Nanobody mutations at the surface of a fungal cupin domain protein

The nanobody covers a surface built from loops and a neighbouring strand, where exposed hydrophobic side chains lie between acidic ones. That surface belongs to an (S)-ureidoglycine aminohydrolase cupin domain-containing protein from Agaricales. Every structure and effect described here comes from a computed assessment of the interface, not from measurement.

Target sequence: MRLRNWKETVAPTIEDTLRDVHPHTLEEGFHWYAPPGQHVWIKCGDEEGKNVKWRQGTIGGEGDMVFCPMGPFRTYEVYYTVKRKEYKVLMTPGLQPELKPDTPEVRELLRQDGVFI

Starting nanobody: EVQLVESGGGLVQPGGSLRLSCAASGFTFSSTTMAWYRQAPGKGRELVAGISDDLITYYADSVKGRFTISRDNAKNTLYLQMNSLRPEDTAVYYCAALQRDRITGGLVLHWGQGTLVTVSS

Backbone model:
Amino acid sequence: MRLRNWKETVAPTIEDTLRDVHPHTLEEGFHWYAPPGQHVWIKCGDEEGKNVKWRQGTIGGEGDMVFCPMGPFRTYEVYYTVKRKEYKVLMTPGLQPELKPDTPEVRELLRQDGVFI
Amino acid sequence: EVQLVESGGGLVQPGGSLRLSCAASGFTFSSTTMAWYRQAPGKGRELVAGISDDLITYYADSVKGRFTISRDNAKNTLYLQMNSLRPEDTAVYYCAALQRDRITGGLVLHWGQGTLVTVSS
Repeated sequence: MRLRNWKETVAPTIEDTLRDVHPHTLEEGFHWYAPPGQHVWIKCGDEEGKNVKWRQGTIGGEGDMVFCPMGPFRTYEVYYTVKRKEYKVLMTPGLQPELKPDTPEVRELLRQDGVFI
Repeated sequence: EVQLVESGGGLVQPGGSLRLSCAASGFTFSSTTMAWYRQAPGKGRELVAGISDDLITYYADSVKGRFTISRDNAKNTLYLQMNSLRPEDTAVYYCAALQRDRITGGLVLHWGQGTLVTVSS
């Protein structure tokens, strides 16, 4: 995991926070801090569980910490829209590869996977 | 329908012990990661301890060495043994089940109603 050293920066932007950390594939998870308002991509279906694809979303706020065998993870509220209806889910970066930050590196991975952006 | 019912809370003196239980139904308990959370008055809810289906455990630093989480899959019951209790352990304790929503991919925590633990001299 390649996290930015926050102690050496003053008031980093969202781009500064993500500059040094990115996934190498769409299938891997990686840990990142997801500030409110961050644009993200989420792989999910519609309300019937069909048409699973990468969709644009936004981070709302923090949820409860959760435990799994790899340790506790912070959850985040992720908002996204399907057919003009807004949905909210809790997700955790790193544990769930279906959540990615909206960065140039992730957009290139999506383009290679056939997602038209 | 997921149901979680906590019991075993009460009033206890500092240094005392309590054992909390959580009766679970409506899901496959033996394959589900379970946890205890607590919420003290005026504070946010915090993760206290967790136990996976393959018995990997987690404890918050504030309770390590004093609390023991366990499960009995035959009885669909989660336990929290609390020893050496302190006034700062006073809180409502919640049993929780962690599931992943297969449709949305999101995480879902199912909660019980809570059981009050008061540690007072």

Numbering is sequential along each chain, with no antibody scheme. At the start, the binder's framework and all three CDRs gather around the target loop from D64 to P72. CDR3 also pairs its backbone with the strand at target L90 and reaches target G49, Q96 and E98. All mutations are in the binder, and each variant is made from and compared with the running best, initially this starting design.

1. G50I, in CDR2, is predicted to diminish binding sharply. The glycine only grazes target F67, and with isoleucine the complex cannot be placed reliably. Having no side chain here probably leaves room for the target's ring among binder T33, L47 and Y58.

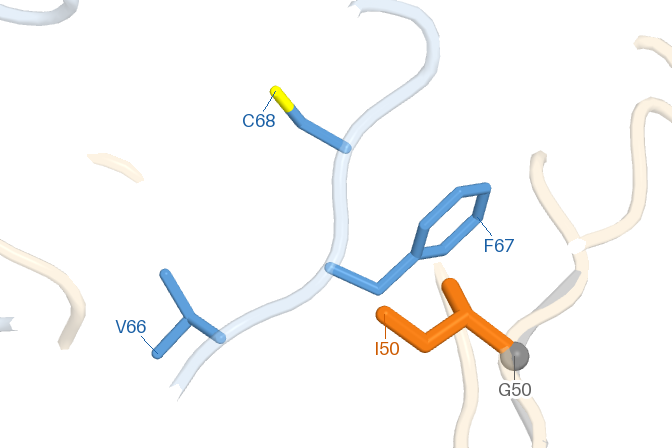
G50I overlaid on the earlier pose near target V66, F67 and C68, with the old side chain in gray, the new one in orange and target residues in blue. In every panel, a dashed line is a polar contact in that particular model; some don't hold up in repeat predictions, and the text doesn't count them.

2. D54E, also in CDR2, is expected to leave affinity about the same. Neither acid makes a lasting contact with the target, so the extra methylene seems to have nothing to reach. D54 stays.

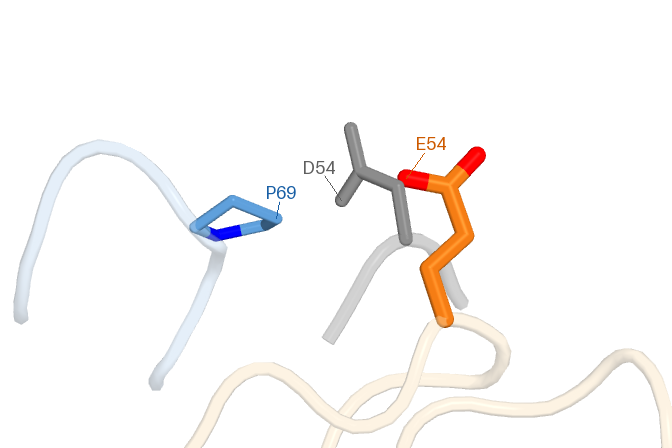
D54E with target P69.

3. A large reduction in affinity is expected for R100L+G106R, in CDR3. Leucine cannot make the salt bridge from R100 to target E98, and arginine adds bulk where G106 brushes target V89, L90, M91 and Q96. No dependable pose emerges, and either mutation could be responsible.

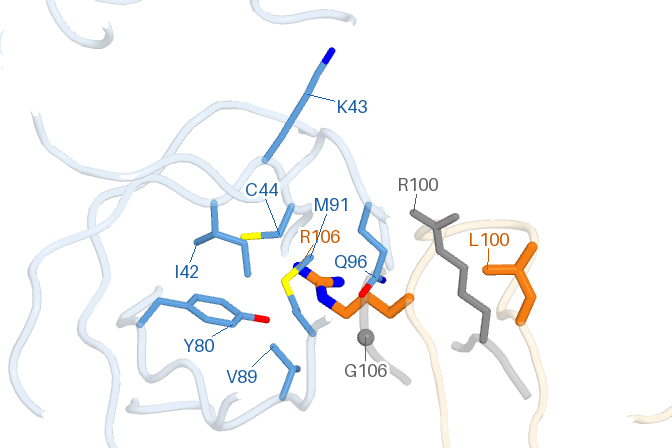
R100L+G106R with target Y80, V89, M91 and Q96.

4. R100Q makes little difference to predicted binding and is not kept. The salt bridge to target E98 gives way to a glancing contact with target Q96. That ion pair appears dispensable, which turns suspicion toward G106R in the previous variant.

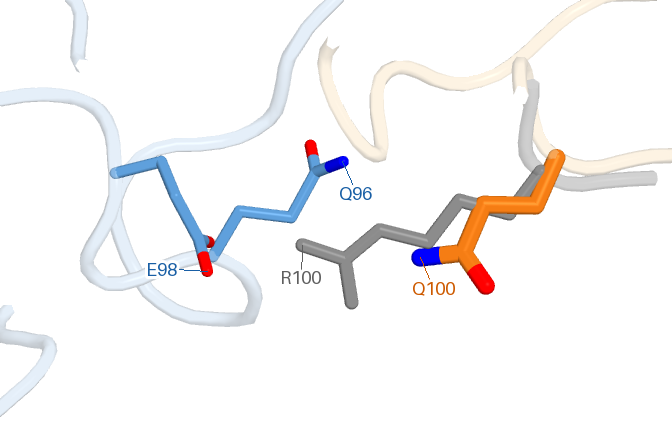
R100Q with target Q96 and E98.

5. With I56M+G105F, expected affinity is essentially unchanged. In CDR2, methionine rests on target P69 as isoleucine does. In CDR3, phenylalanine keeps the backbone hydrogen bond to target Q96 and adds contact with target E98. Position 105 seems to have room for a side chain, but neither mutation is carried forward.

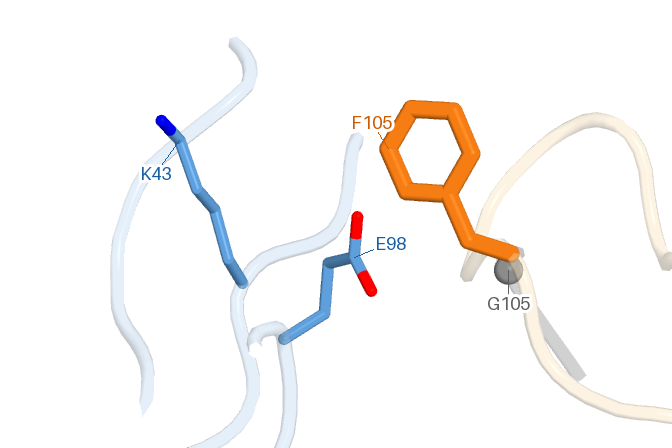
G105F with target K43 and E98.

6. G106L alone is predicted to diminish binding greatly. The glycine's light contact with target V89 to M91 is replaced by an uncertain pose. Its neighbour, binder L107, pairs backbones with target L90, so a side chain at 106 may push the chains apart or disfavor a conformation that glycine allows.

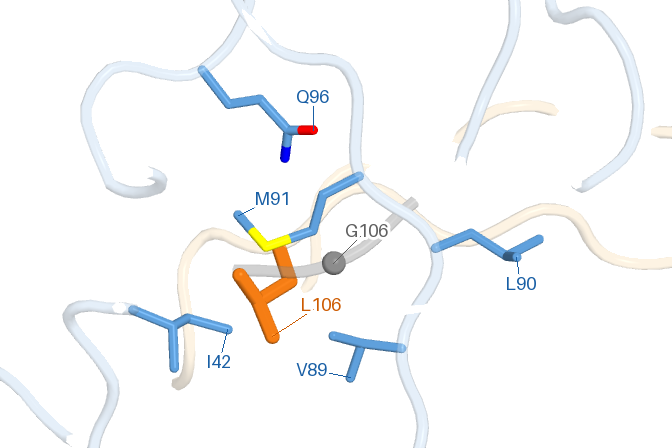
G106L with target V89, L90, M91 and Q96.

7. R100I+G106E is expected to reduce affinity severely. The arginine that pairs with target E98 is gone, an acid replaces the glycine beside the target strand, and the binder finds no settled position. Given variants 4 and 6, losing glycine is the likelier cause.

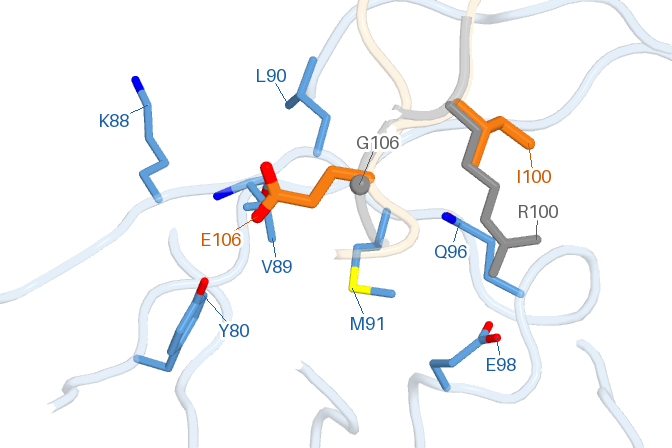
R100I+G106E overlaid on the earlier pose near target V89, M91, Q96 and E98.

8. Predicted binding diminishes steeply with L109K, late in CDR3. Leucine lies against target D64 and V66, whereas lysine yields no trustworthy pose. Although the nearby acid might seem to invite a positive charge, the site probably needs leucine's nonpolar surface.

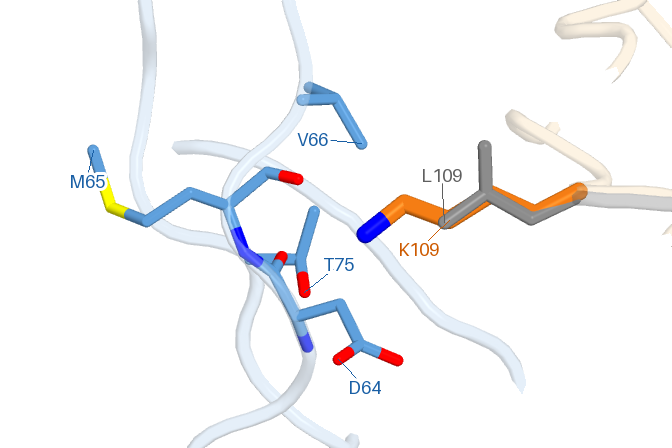
L109K overlaid on the earlier pose near target D64, M65 and V66.

9. I103R, in CDR3, is predicted to boost binding and becomes the running best. Isoleucine contacts target G49. Arginine instead lies along target G45, D46, E47 and Y87, hydrogen bonds to target Y80, and pairs its backbone with that of target G45. A long, positive hydrogen bond donor plausibly suits this acidic loop and its flanking tyrosines. Elsewhere, binder D101, L107 and L109 gain contact with target V89, F73 and L90 respectively, while binder G105 loses its bond to target Q96, so some benefit may come from CDR3 resettling.

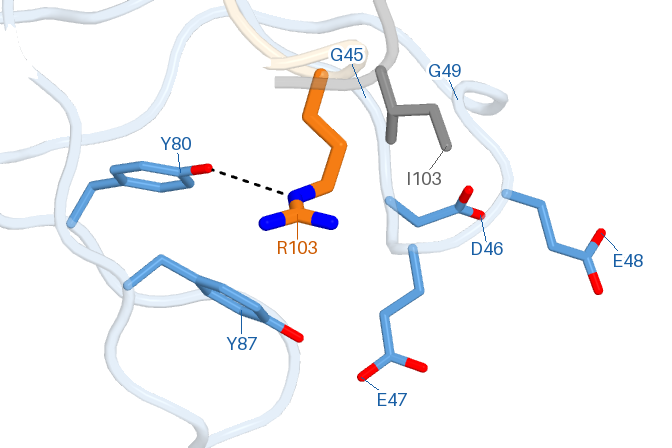
I103R with target G45, D46, E47, Y80 and Y87.

10. For Y58I, in CDR2, affinity is expected to be much reduced. The tyrosine sits against target F67 and P72, and without it the docking becomes uncertain. A flat ring fits well against phenylalanine and proline, and the shorter, branched isoleucine probably cannot cover them.

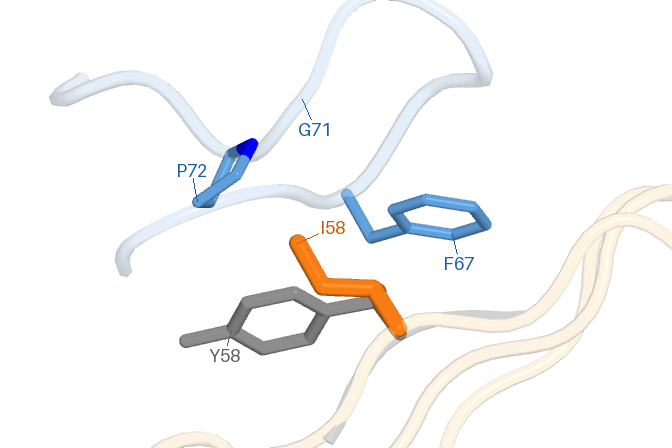
Y58I overlaid on the earlier pose near target F67, G71 and P72.

11. L107F, in CDR3, is expected to enhance affinity and joins I103R in the running best. The backbone bond to target L90 survives, while the side chain trades target F73 for V66, L90 and L95. The larger ring seems to fill this hydrophobic patch better, even though binder I56 loses contact with target P69.

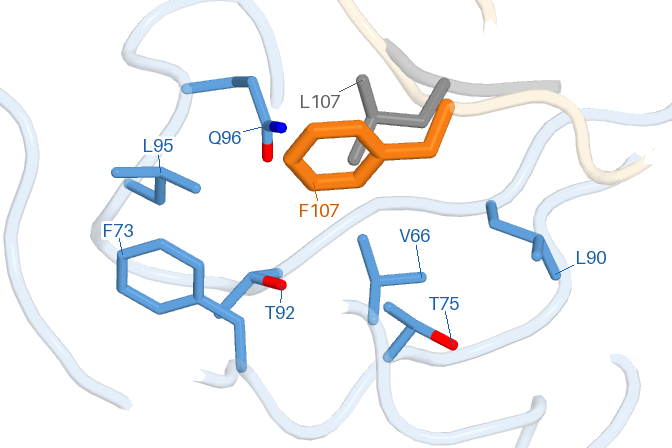
L107F with target V66, F73, L90 and L95.

12. Predicted binding holds steady with T57F, which is not retained. Either residue at this CDR2 position only skims target F67, so the ring apparently adds little. Binder I56 regains target P69 without evident benefit.

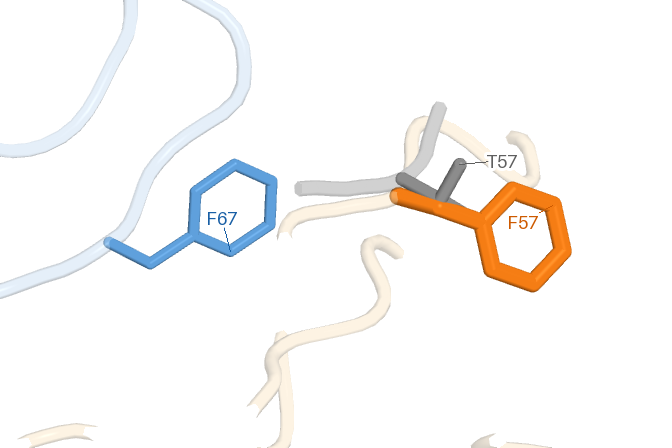
T57F with target F67.

13. Y58W+L98Y is predicted to diminish binding. Tryptophan keeps the contacts with target F67 and P72. In CDR3, Y98 keeps target V66 and adds both packing and a hydrogen bond to the backbone at target F67. However, binder F107 loses target L95, and binder L109 loses target D64. The added bulk may unsettle neighbouring contacts, though neither mutation can be singled out.

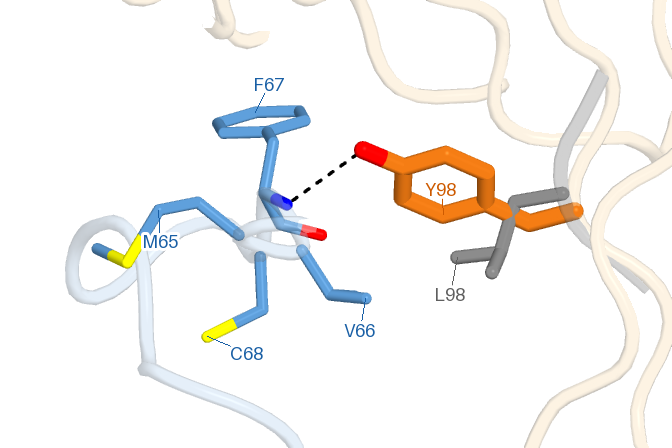
L98Y with target V66, F67 and C68.

14. G50F+L109R is expected to reduce affinity drastically. A ring replaces the glycine beside target F67, a charge replaces the leucine against target D64, V66 and L90, and no credible pose results. This echoes variants 1 and 8, so both mutations may contribute.

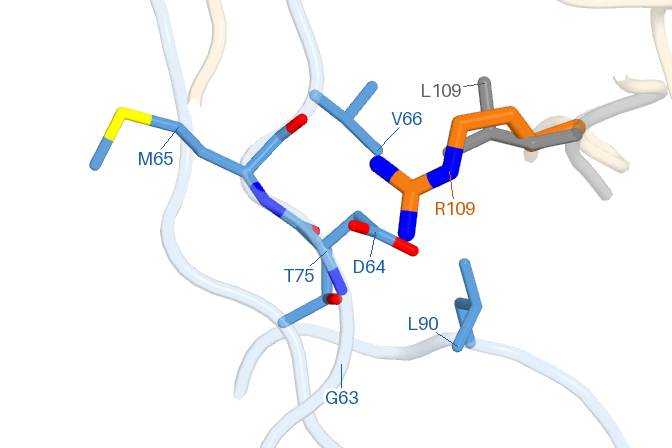
L109R overlaid on the earlier pose near target D64, V66 and L90.

15. A boost in binding is predicted for T104S+G105E, and both CDR3 mutations enter the running best. By this stage T104 contacts target I42, C44, Y80 and V89, of which serine keeps only C44. E105 restores the backbone bond to target Q96 and lies against target E98, while binder D101 gains a hydrogen bond to target Y80. Binder F107 gives up its packing against target V66, L90 and L95. The new hydrogen bonds may outweigh the lost packing and the closeness of like charges, but the credit cannot be divided between the mutations.

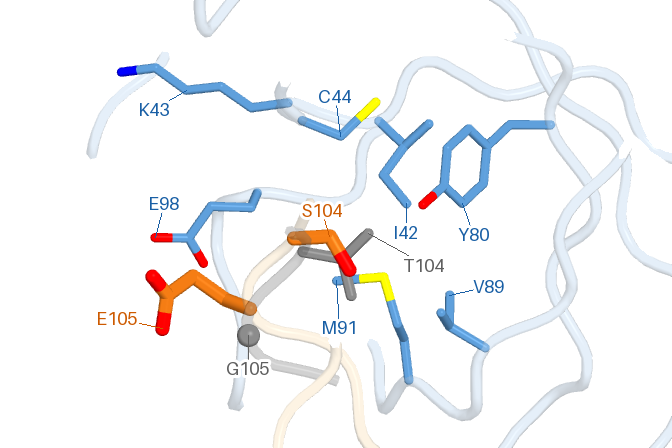
T104S+G105E with target I42, C44, Y80, V89 and E98.

16. T33V+R103I is expected to reduce affinity. In CDR1, valine meets target F67 as threonine does. I103 retains the backbone bond to target G45 and touches target E47, Y80 and Y87, but loses the hydrogen bond to Y80 and the packing along G45 and D46. Variant 9 points to the missing arginine, although T33V is not tested alone.

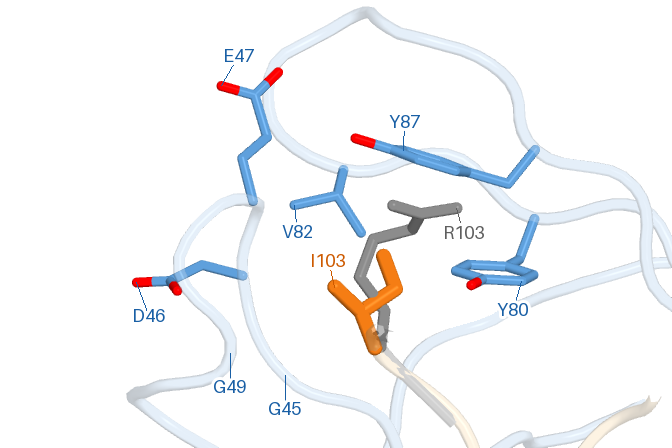
R103I with target G45, D46, E47, Y80 and Y87.

17. Binding is predicted to diminish with S52F, in CDR2. Serine touches target P69, and phenylalanine extends this to target F67 and C68. Meanwhile, binder L47 loses target M65, binder R103 loses its packing against target G45, and binder D101 no longer bonds to target Y80. The ring may gain its local contacts by shifting the rest of the binder.

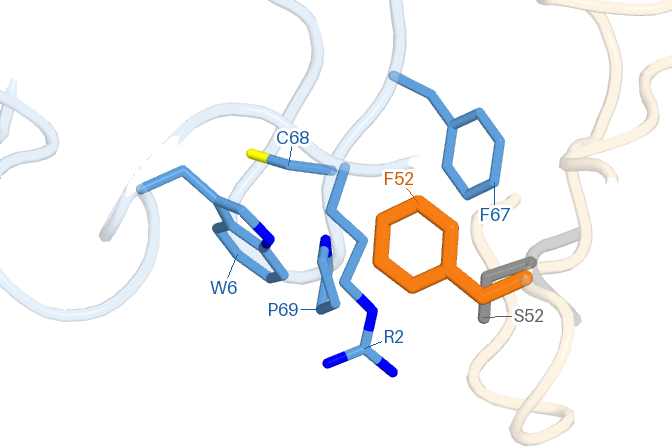
S52F with target F67, C68 and P69.

18. G106V is expected to reduce affinity markedly, by a wide margin. Glycine still lies lightly against the target strand and Q96, and valine leaves the pose unresolved. Even a modest side chain seems too much here.

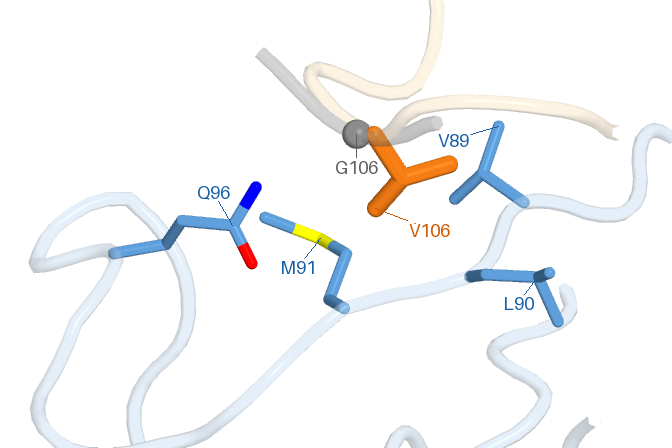
G106V overlaid on the earlier pose near target V89, L90, M91 and Q96.

19. I51L+V108D is predicted to diminish binding. Position 51, in CDR2, remains at the fringe of target F67, while D108, in CDR3, loses valine's faint contact with target K88 and V89. Binder L109 gains target V66, but the bond from binder D101 to target Y80 and the packing of binder R103 against target G45 disappear. CDR3 may be disturbed, though these contacts do not settle the cause.

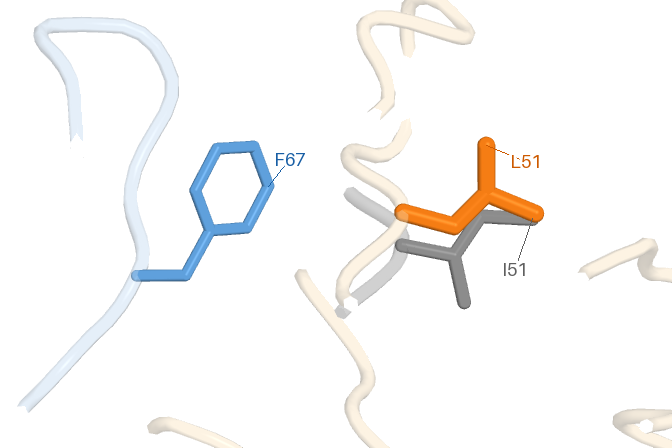
I51L with target F67.

The best design overall is variant 15, which carries I103R+T104S+G105E+L107F. Its interface is modelled with confidence, and the mutations together are expected to enhance affinity greatly over the start.

Final nanobody: EVQLVESGGGLVQPGGSLRLSCAASGFTFSSTTMAWYRQAPGKGRELVAGISDDLITYYADSVKGRFTISRDNAKNTLYLQMNSLRPEDTAVYYCAALQRDRRSEGFVLHWGQGTLVTVSS

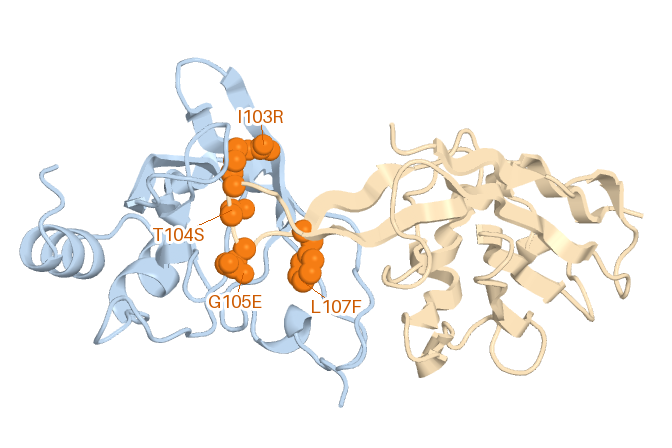
The final complex, with the target in pale blue, the binder in pale orange and the side chains that differ from the start as orange spheres.

The predictions favor a binder that fits closely around the target's D64 to P72 loop without crowding it. That means glycine at 50, an aromatic ring at 58 against target F67 and P72, and nonpolar leucine at 109. Binder T33, L47, S52, I56 and L98 complete this cradle, while framework Y37, R45 and W111, which are never varied, hold target D64 and M65.

In CDR3, they favor arginine at 103 for the target's acidic loop and Y80, the pairing of S104 with E105, glycine at 106, and phenylalanine at 107 with its backbone bonded to target L90. The substitutions D54E, T57F and R100Q appear neutral. The things to avoid are side chains at 50 or 106, positive charge at 109, loss of the ring at 58, and extra bulk at 52 or at 58 and 98 together, where new local contacts come with weaker predicted binding.